Designing a nanobody against a DUF3793 family protein

The starting design is a nanobody that lies against a mostly helical surface of its target, a DUF3793 family protein from Eubacteriales.

Target sequence: MADTVESMLARNCAPVLAGIKPSNLFSCPASCGIQLTAYRGLLESKGIRTFSVCACGSRTLTLVYRERLLRQQLNRADVQDCLRRFGYPVSKGLGSMLAWLQHRVRMEKGFPHEIGCFLGYPMEDVAGFIREKGRNCKCCGMWKVYGDEEYAKYLFEKYEQCSRMFCEHLKQGISFQRILAALPAA

Starting nanobody: QVQLQESGGGVVGPGGSLRLACAFSGRFARFVDIAWFRQTPGEERDFVAAISGIGGTTSYGDFVEGRFTITRDNAKNTVNLQMNFLKPEDTADYYCAAGPSPYGSWGLAYWGQGTQVTVSS

Predicted structure:
């Protein structure tokens, strides 16, 4: 049975929907675009926006983000220092930053590892992954850990619990519209 | 899982002070954000103050107006709320919570049992 856009959002984007991450990535078949559009107004009422990072073949990679939280994230000095090294226009606002991310995804043979900055991963883990090219991590979960292992494990559990709760509400028959209506405000 | 227990409530006159404590324990407890909420009968819970687990960043509800201070002592596994210049409208049950919950709503967070604060003339 094919996944619904609702179940994919609950499974992959629960932390940003709950307001505990600045953004999540959402990959789905291109046919999901119409279904996702049906939720745009409700998402925007909560300060949640979407941005297509890649429309490659039959799949779309979308960044789902809380605008306020992502702006706060990208204003951090350590984040800007990292992103500047990859050509990001850190002084030109969120729209320009997202456009450059889209460019990076299109032009890189591998996926741009600095995307962890947008996803709100701990910066020591983002920097470590870039430096070590994905080798020699301390442990692995939602991302490869190079910094504080206990903090990363806390975040893994926190985000997994969040996803599980959204998915359980869908299984109990709570409509996705009702779930979105209950989300924290912008 | 985080376990929470409040203490320090009581009766005080207007303009007085009280210090509430929230004892916390559990795996990852040192990383979770801790907040105080208050509730009067028939009302929804009001946000009072929060302190982050990492960095010690604080925030306060608008009605606090600089009168309350939240602090965190990880050596004692406590979060304290120093309440000064208390007013009769501060009378409520005070709850600590570990959160936010997966929905970002403190209504789904782990909650303590509460401690009563009464400000009476």

Residues are numbered sequentially along each chain, not by an antibody scheme. In the binder's CDR1 loop, F28, F31 and V32 gather around target Y154, and I54 in CDR2 rests against target Y151. In CDR3, P102 meets target Q161, C162 and M165, while Y103 lies against target M165, F166 and H169, hydrogen-bonding to the histidine. All structures and outcomes here are computed predictions, not measurements. Mutations are always in the binder, and each design is compared with the template, the best design so far.

1. What happens with F28L, Y103F and L108M together? The design is a poorer predicted binder. F28L removes the ring lying along target K153, Y154 and E157, and Y103F removes the hydroxyl that can bond to target H169; L108 has no steady contact to lose. Either loss could matter, but the variant cannot be placed reliably.

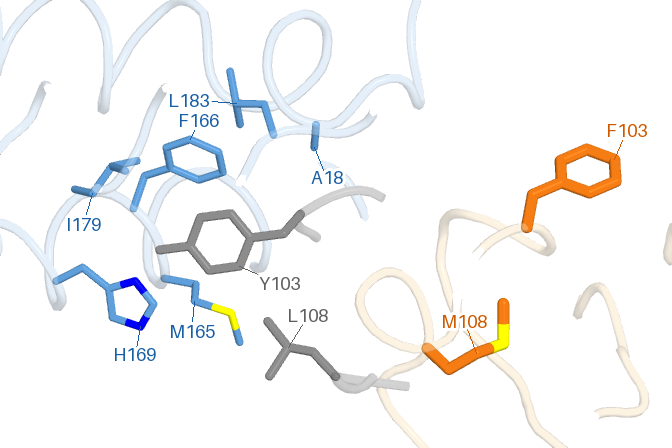
Y103F and L108M, overlaid on the earlier pose near target M165, F166 and H169, with old side chains gray, new ones orange and target residues blue. Throughout, dashed lines are the polar contacts of just the one model drawn; only those that persist from model to model count as bonds in the text.

2. How do R30P, V32I and Y103L fare? The modelled interaction gets weaker. In the template, R30 grazes target E150 and V32 leans on target Y154. Leucine at 103 offers neither tyrosine's ring nor its bond to target H169, and proline may strain CDR1, though the uncertain pose leaves the cause open.

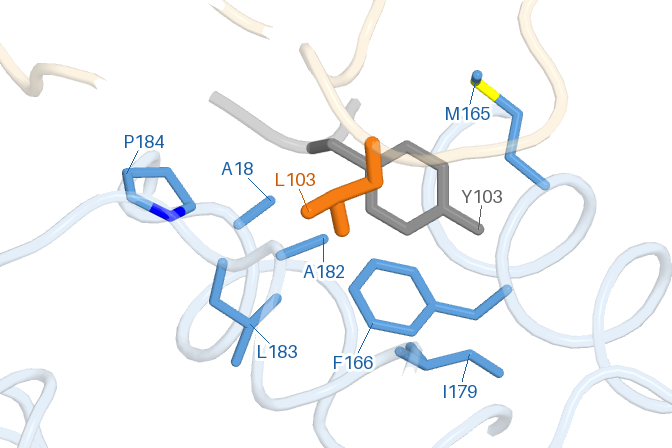
Y103L with target M165, F166 and L183.

3. What about P100S alone, in CDR3? This gives a poorer predicted binder, with no dependable pose. P100 has no steady target contact in the template, so contacts do not explain the result. Its rigid ring may help hold the loop in shape.

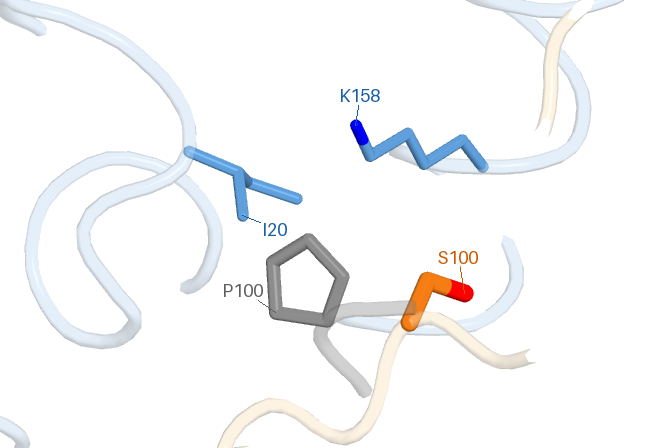
P100S with target I20 and K158.

4. What comes of combining F28Y, F31N and G104V? The modelled interaction weakens. F28Y keeps a ring, but F31N puts a small polar group where phenylalanine covers target E150, Y151 and Y154. G104V adds a branched side chain near target A18. Losing F31 is a plausible cause, although the variant's placement is unclear.

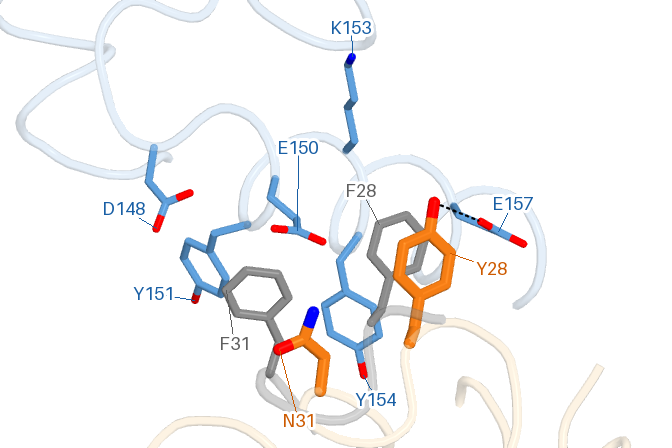
F28Y and F31N with target E150, Y151, Y154 and E157.

5. How does CDR3 respond to S101P, Y103L and G104V? The result is a poorer predicted binder. S101 and G104 only brush target I20 and A18, respectively, whereas Y103 is firmly engaged. No reliable pose emerges, and a stiffened loop could be as responsible as the missing tyrosine.

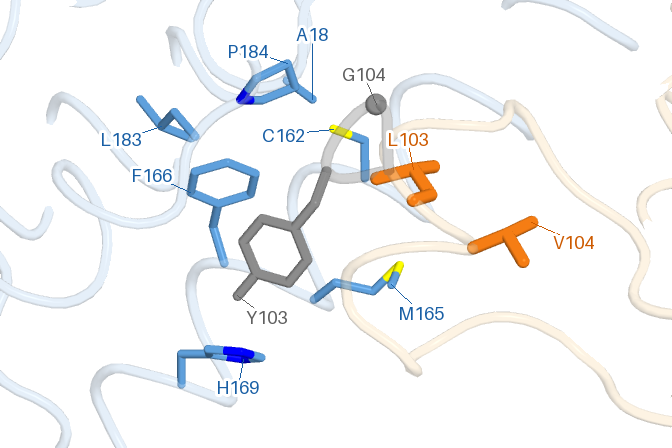
Y103L and G104V with target A18, M165, F166 and H169.

6. What does G107L do in CDR3? The modelled interaction gets much stronger. Where glycine has no steady contact, leucine settles against target A18 and F166, probably burying exposed hydrophobic surface. The pose shifts too: the F31 backbone hydrogen-bonds to target Y154, D33 forms a salt bridge with target K158, and P100 also meets that lysine. V32 loosens from target Y154, and P102 from target Q161 and C162. This design becomes the template.

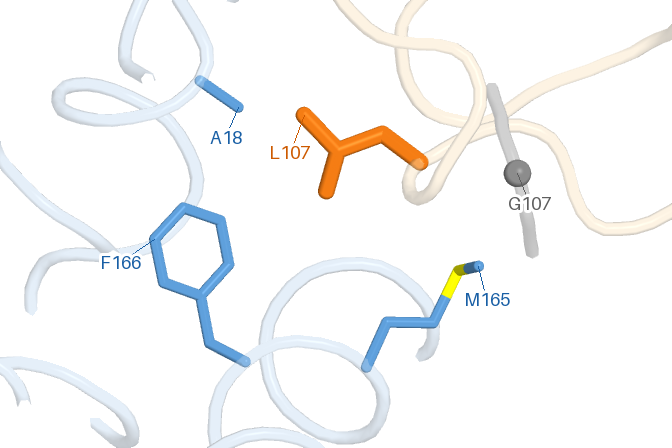
G107L with target A18, M165 and F166, the old binder overlaid on the new pose.

7. Does P100E suit this template? It makes a far poorer predicted binder, with no trustworthy pose. P100 now nestles against target K158, Q161, C162 and M165. Glutamate might seem a partner for the lysine, but it probably gives up both a snug nonpolar fit and proline's hold on the loop.

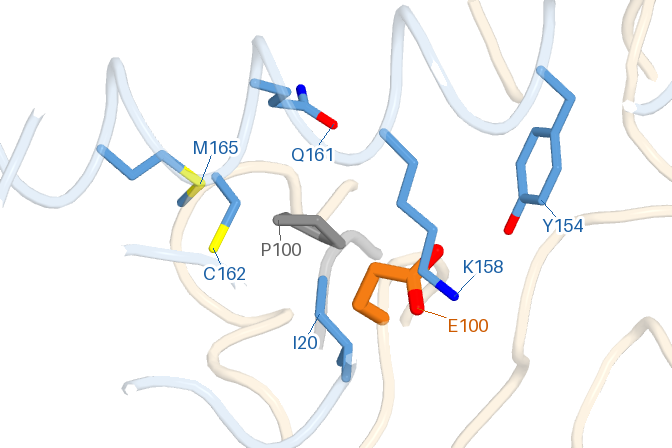
P100E, overlaid on the earlier pose, with target K158, Q161, C162 and M165.

8. What follows from F28Y with G104Y? The modelled interaction is weaker. Y28 keeps the old contacts and adds target E150, which also gains a salt bridge from R30, and Y104 reaches target L183 and P184. However, D33 and P100 let go of target K158, and S101 loses its hydrogen bond to the backbone of target A18. These losses may outweigh the gains.

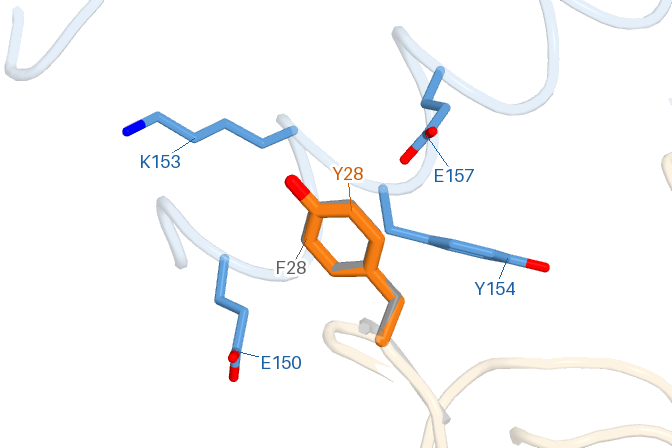
F28Y with target E150, K153, Y154 and E157.

9. How do F28M, F31I and D33N work out in CDR1? The design is a much poorer predicted binder. It adopts a different pose, with M28 at target Q161 and I31 against target Y154, E157 and Q161. The F31 backbone hydrogen bond is gone, and neutral N33 loses the salt bridge to target K158. The two rings may be what keeps this loop in register.

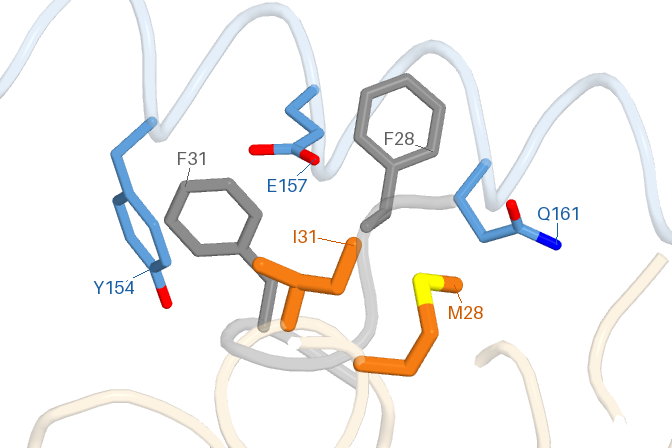
F31I and F28M with target Y154, E157 and Q161, the old binder overlaid on the new pose.

10. What is the effect of S101A? The modelled interaction gets weaker. Serine hydrogen-bonds to the backbone of target A18, whereas alanine, lacking the hydroxyl, only skims target A18 and I20. L107 also slips off target A18, and I54 off target Y151, suggesting that this bond helps seat the binder.

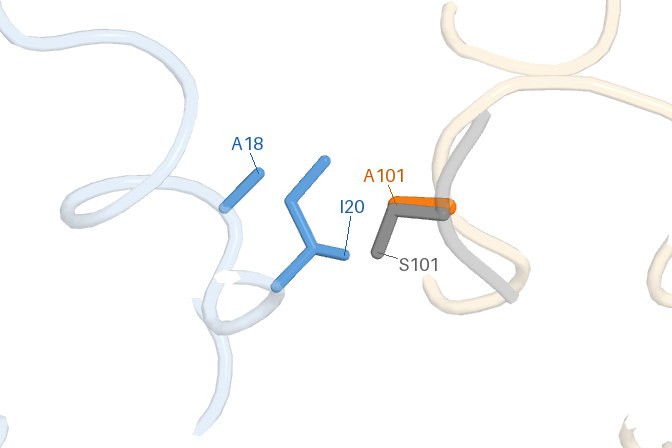
S101A with target A18 and I20.

11. And S101N together with G104Y? This is a better predicted binder, and it becomes the template. Asparagine keeps the bond to the backbone of target A18 and adds contact with target I20. Y104, replacing an unengaged glycine, lies against target P184 and hydrogen-bonds to the backbone of target A185. Nearby W106 gains contact with target A182 and L183, bonding to the former's backbone. D33 and P100 release target K158, and I54 leaves target Y151. Unlike design 8, this one retains the A18 bond, which may explain the difference, but neither mutation is isolated.

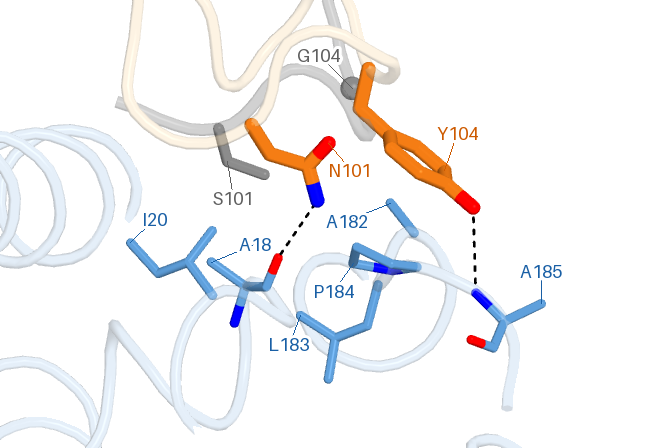
S101N and G104Y with target A18, I20, P184 and A185.

12. What do R27K, D33P and Y110S bring? They weaken the modelled interaction. R27 forms a salt bridge with target E150, despite the like charge of target K153 nearby, and K27 fails to keep it. P33 only grazes target Y154, and S110 loses tyrosine's light touch on target E157 and Q161. N101 also leaves target I20. New contacts from Q1 to target Q161 and from F28 to target E150 apparently do not compensate.

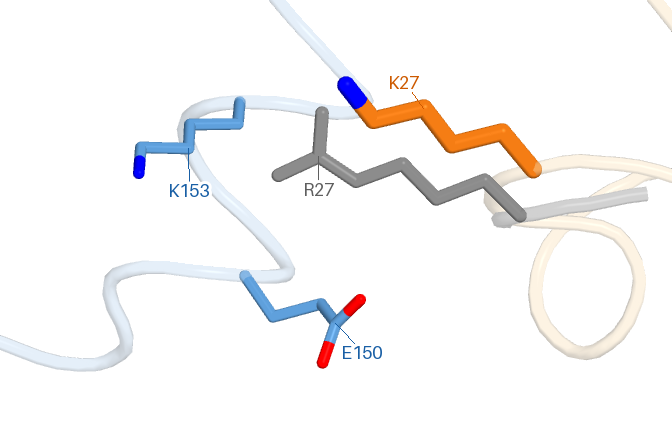
R27K with target E150 and K153.

13. Where do F31V, V32L and N101S lead? They give a far poorer predicted binder that cannot be positioned reliably. V32 is only marginally in contact, and serine at 101 can still hydrogen-bond, as earlier templates show. Suspicion falls mainly on F31V, since valine is probably too small to span target E150, Y151 and Y154.

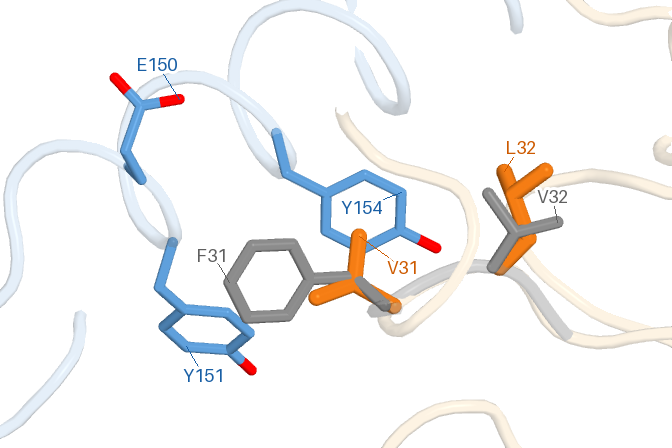
F31V and V32L, overlaid on the earlier pose, with target E150, Y151 and Y154.

14. What happens when P100K accompanies Y104W? The modelled interaction becomes much weaker, and the pose is uncertain. Flexible, charged lysine replaces the proline against target Q161, C162 and M165. Tryptophan is bulkier than Y104 and lacks the hydroxyl that can reach the backbone of target A185. Either change could be responsible.

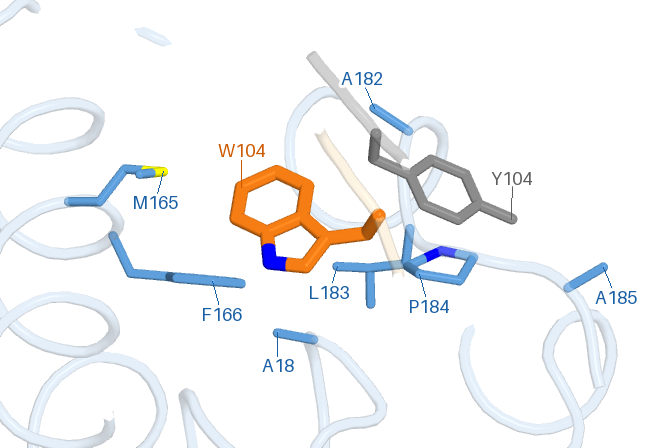
Y104W with target L183, P184 and A185.

15. How about F28I with Y104R? The design is a much poorer predicted binder, without a credible pose. Both mutations remove a ring, one from target K153, Y154 and E157, the other from target P184. Arginine can donate hydrogen bonds, but its charge probably suits this nonpolar stretch badly.

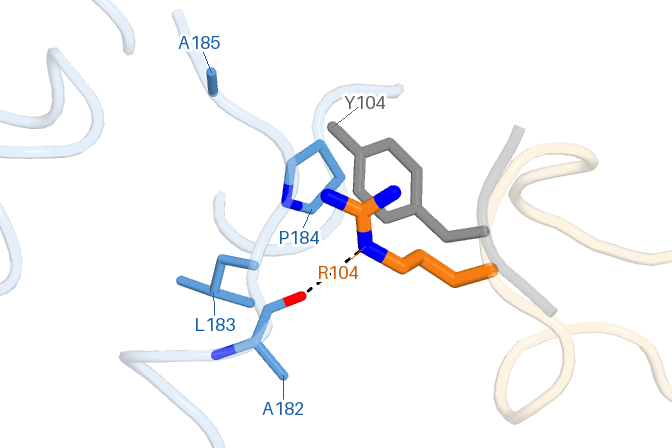
Y104R with target A182, L183, P184 and A185.

16. What results from R27Y, V32A and Y104F? The modelled interaction gets far weaker. F104 still lies against target P184 but loses the bond to target A185, which points to a role for the hydroxyl. Y27 loses the salt bridge to target E150, so the blame may be shared. A32 grazes target Y154 as valine does, and N101 slips from target I20.

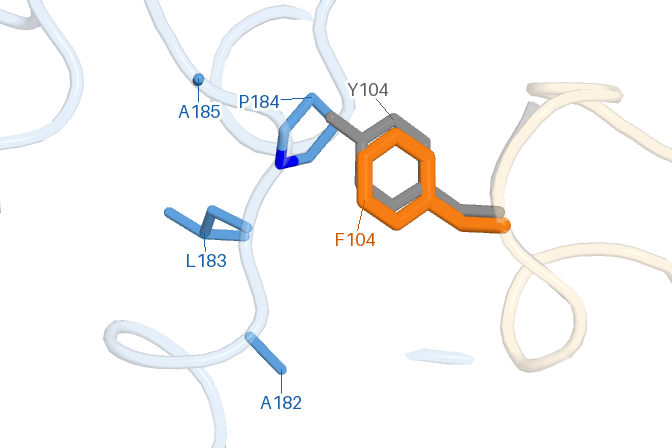
Y104F with target L183, P184 and A185.

17. What does F28Y do by itself? The modelled interaction stays about the same, and the template is kept. Tyrosine holds on to target K153 and Y154 while trading target E157 for E150. The ring seems to do the work here, with little gained from the hydroxyl.

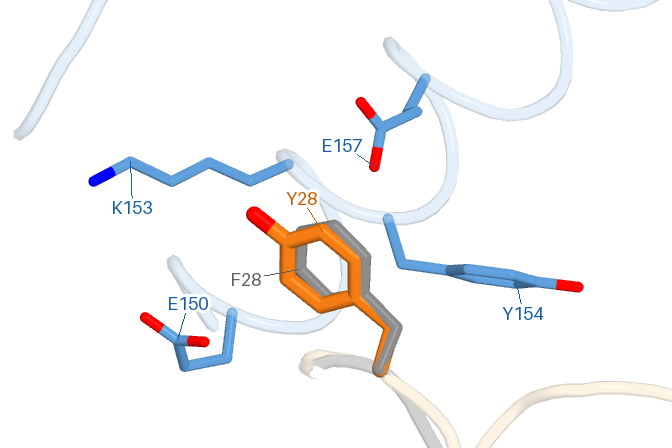
F28Y with target E150, K153, Y154 and E157.

18. How do V32I, T57S and L108V turn out? The design is a better predicted binder and becomes the template. Position 32 still only brushes target Y154, position 108 likewise target M165, and position 57 in CDR2 has no steady contact. These contacts do not explain the gain; subtle changes in loop support are one possibility.

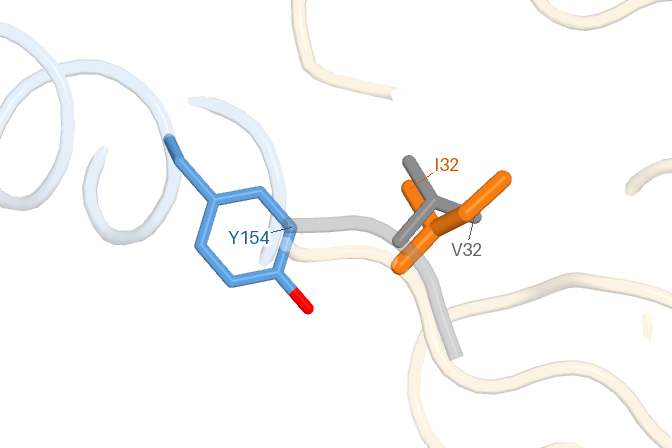
V32I with target Y154.

The best design overall is design 18, a far better predicted binder than the start, with a confidently modelled interface. It carries V32I, T57S, S101N, G104Y, G107L and L108V.

Final nanobody: QVQLQESGGGVVGPGGSLRLACAFSGRFARFIDIAWFRQTPGEERDFVAAISGIGGSTSYGDFVEGRFTITRDNAKNTVNLQMNFLKPEDTADYYCAAGPNPYYSWLVAYWGQGTQVTVSS

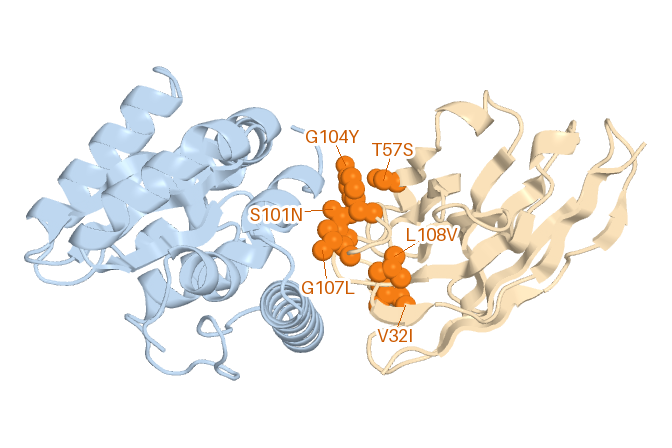
The final complex, with the target pale blue, the binder pale orange and side chains that differ from the start as orange spheres.

Around target Y154, the predictions favor aromatic rings at binder positions 28 and 31, with tyrosine tolerated at 28. Arginine at 27 pairs with target E150, and I54 rests against target Y151.

In CDR3, they favor proline at 100 against target Q161, C162 and M165, and a small hydrogen-bond donor at 101, such as asparagine, for the backbone of target A18. Leucine at 107, the clearest single gain, ends up against target A18 and P184. Tyrosine at 104 and tryptophan at 106 combine nonpolar contact with hydrogen bonds to the backbone of target A185 and A182, respectively, and W106 also covers target F166 and H169. A109 and Y110 complete the interface around target Q161.

The predictions argue against replacing P100 or removing the donor at 101. Less certainly, since these mutations come in combinations, they also disfavor losing the CDR1 rings, R27 or the tyrosine at 104.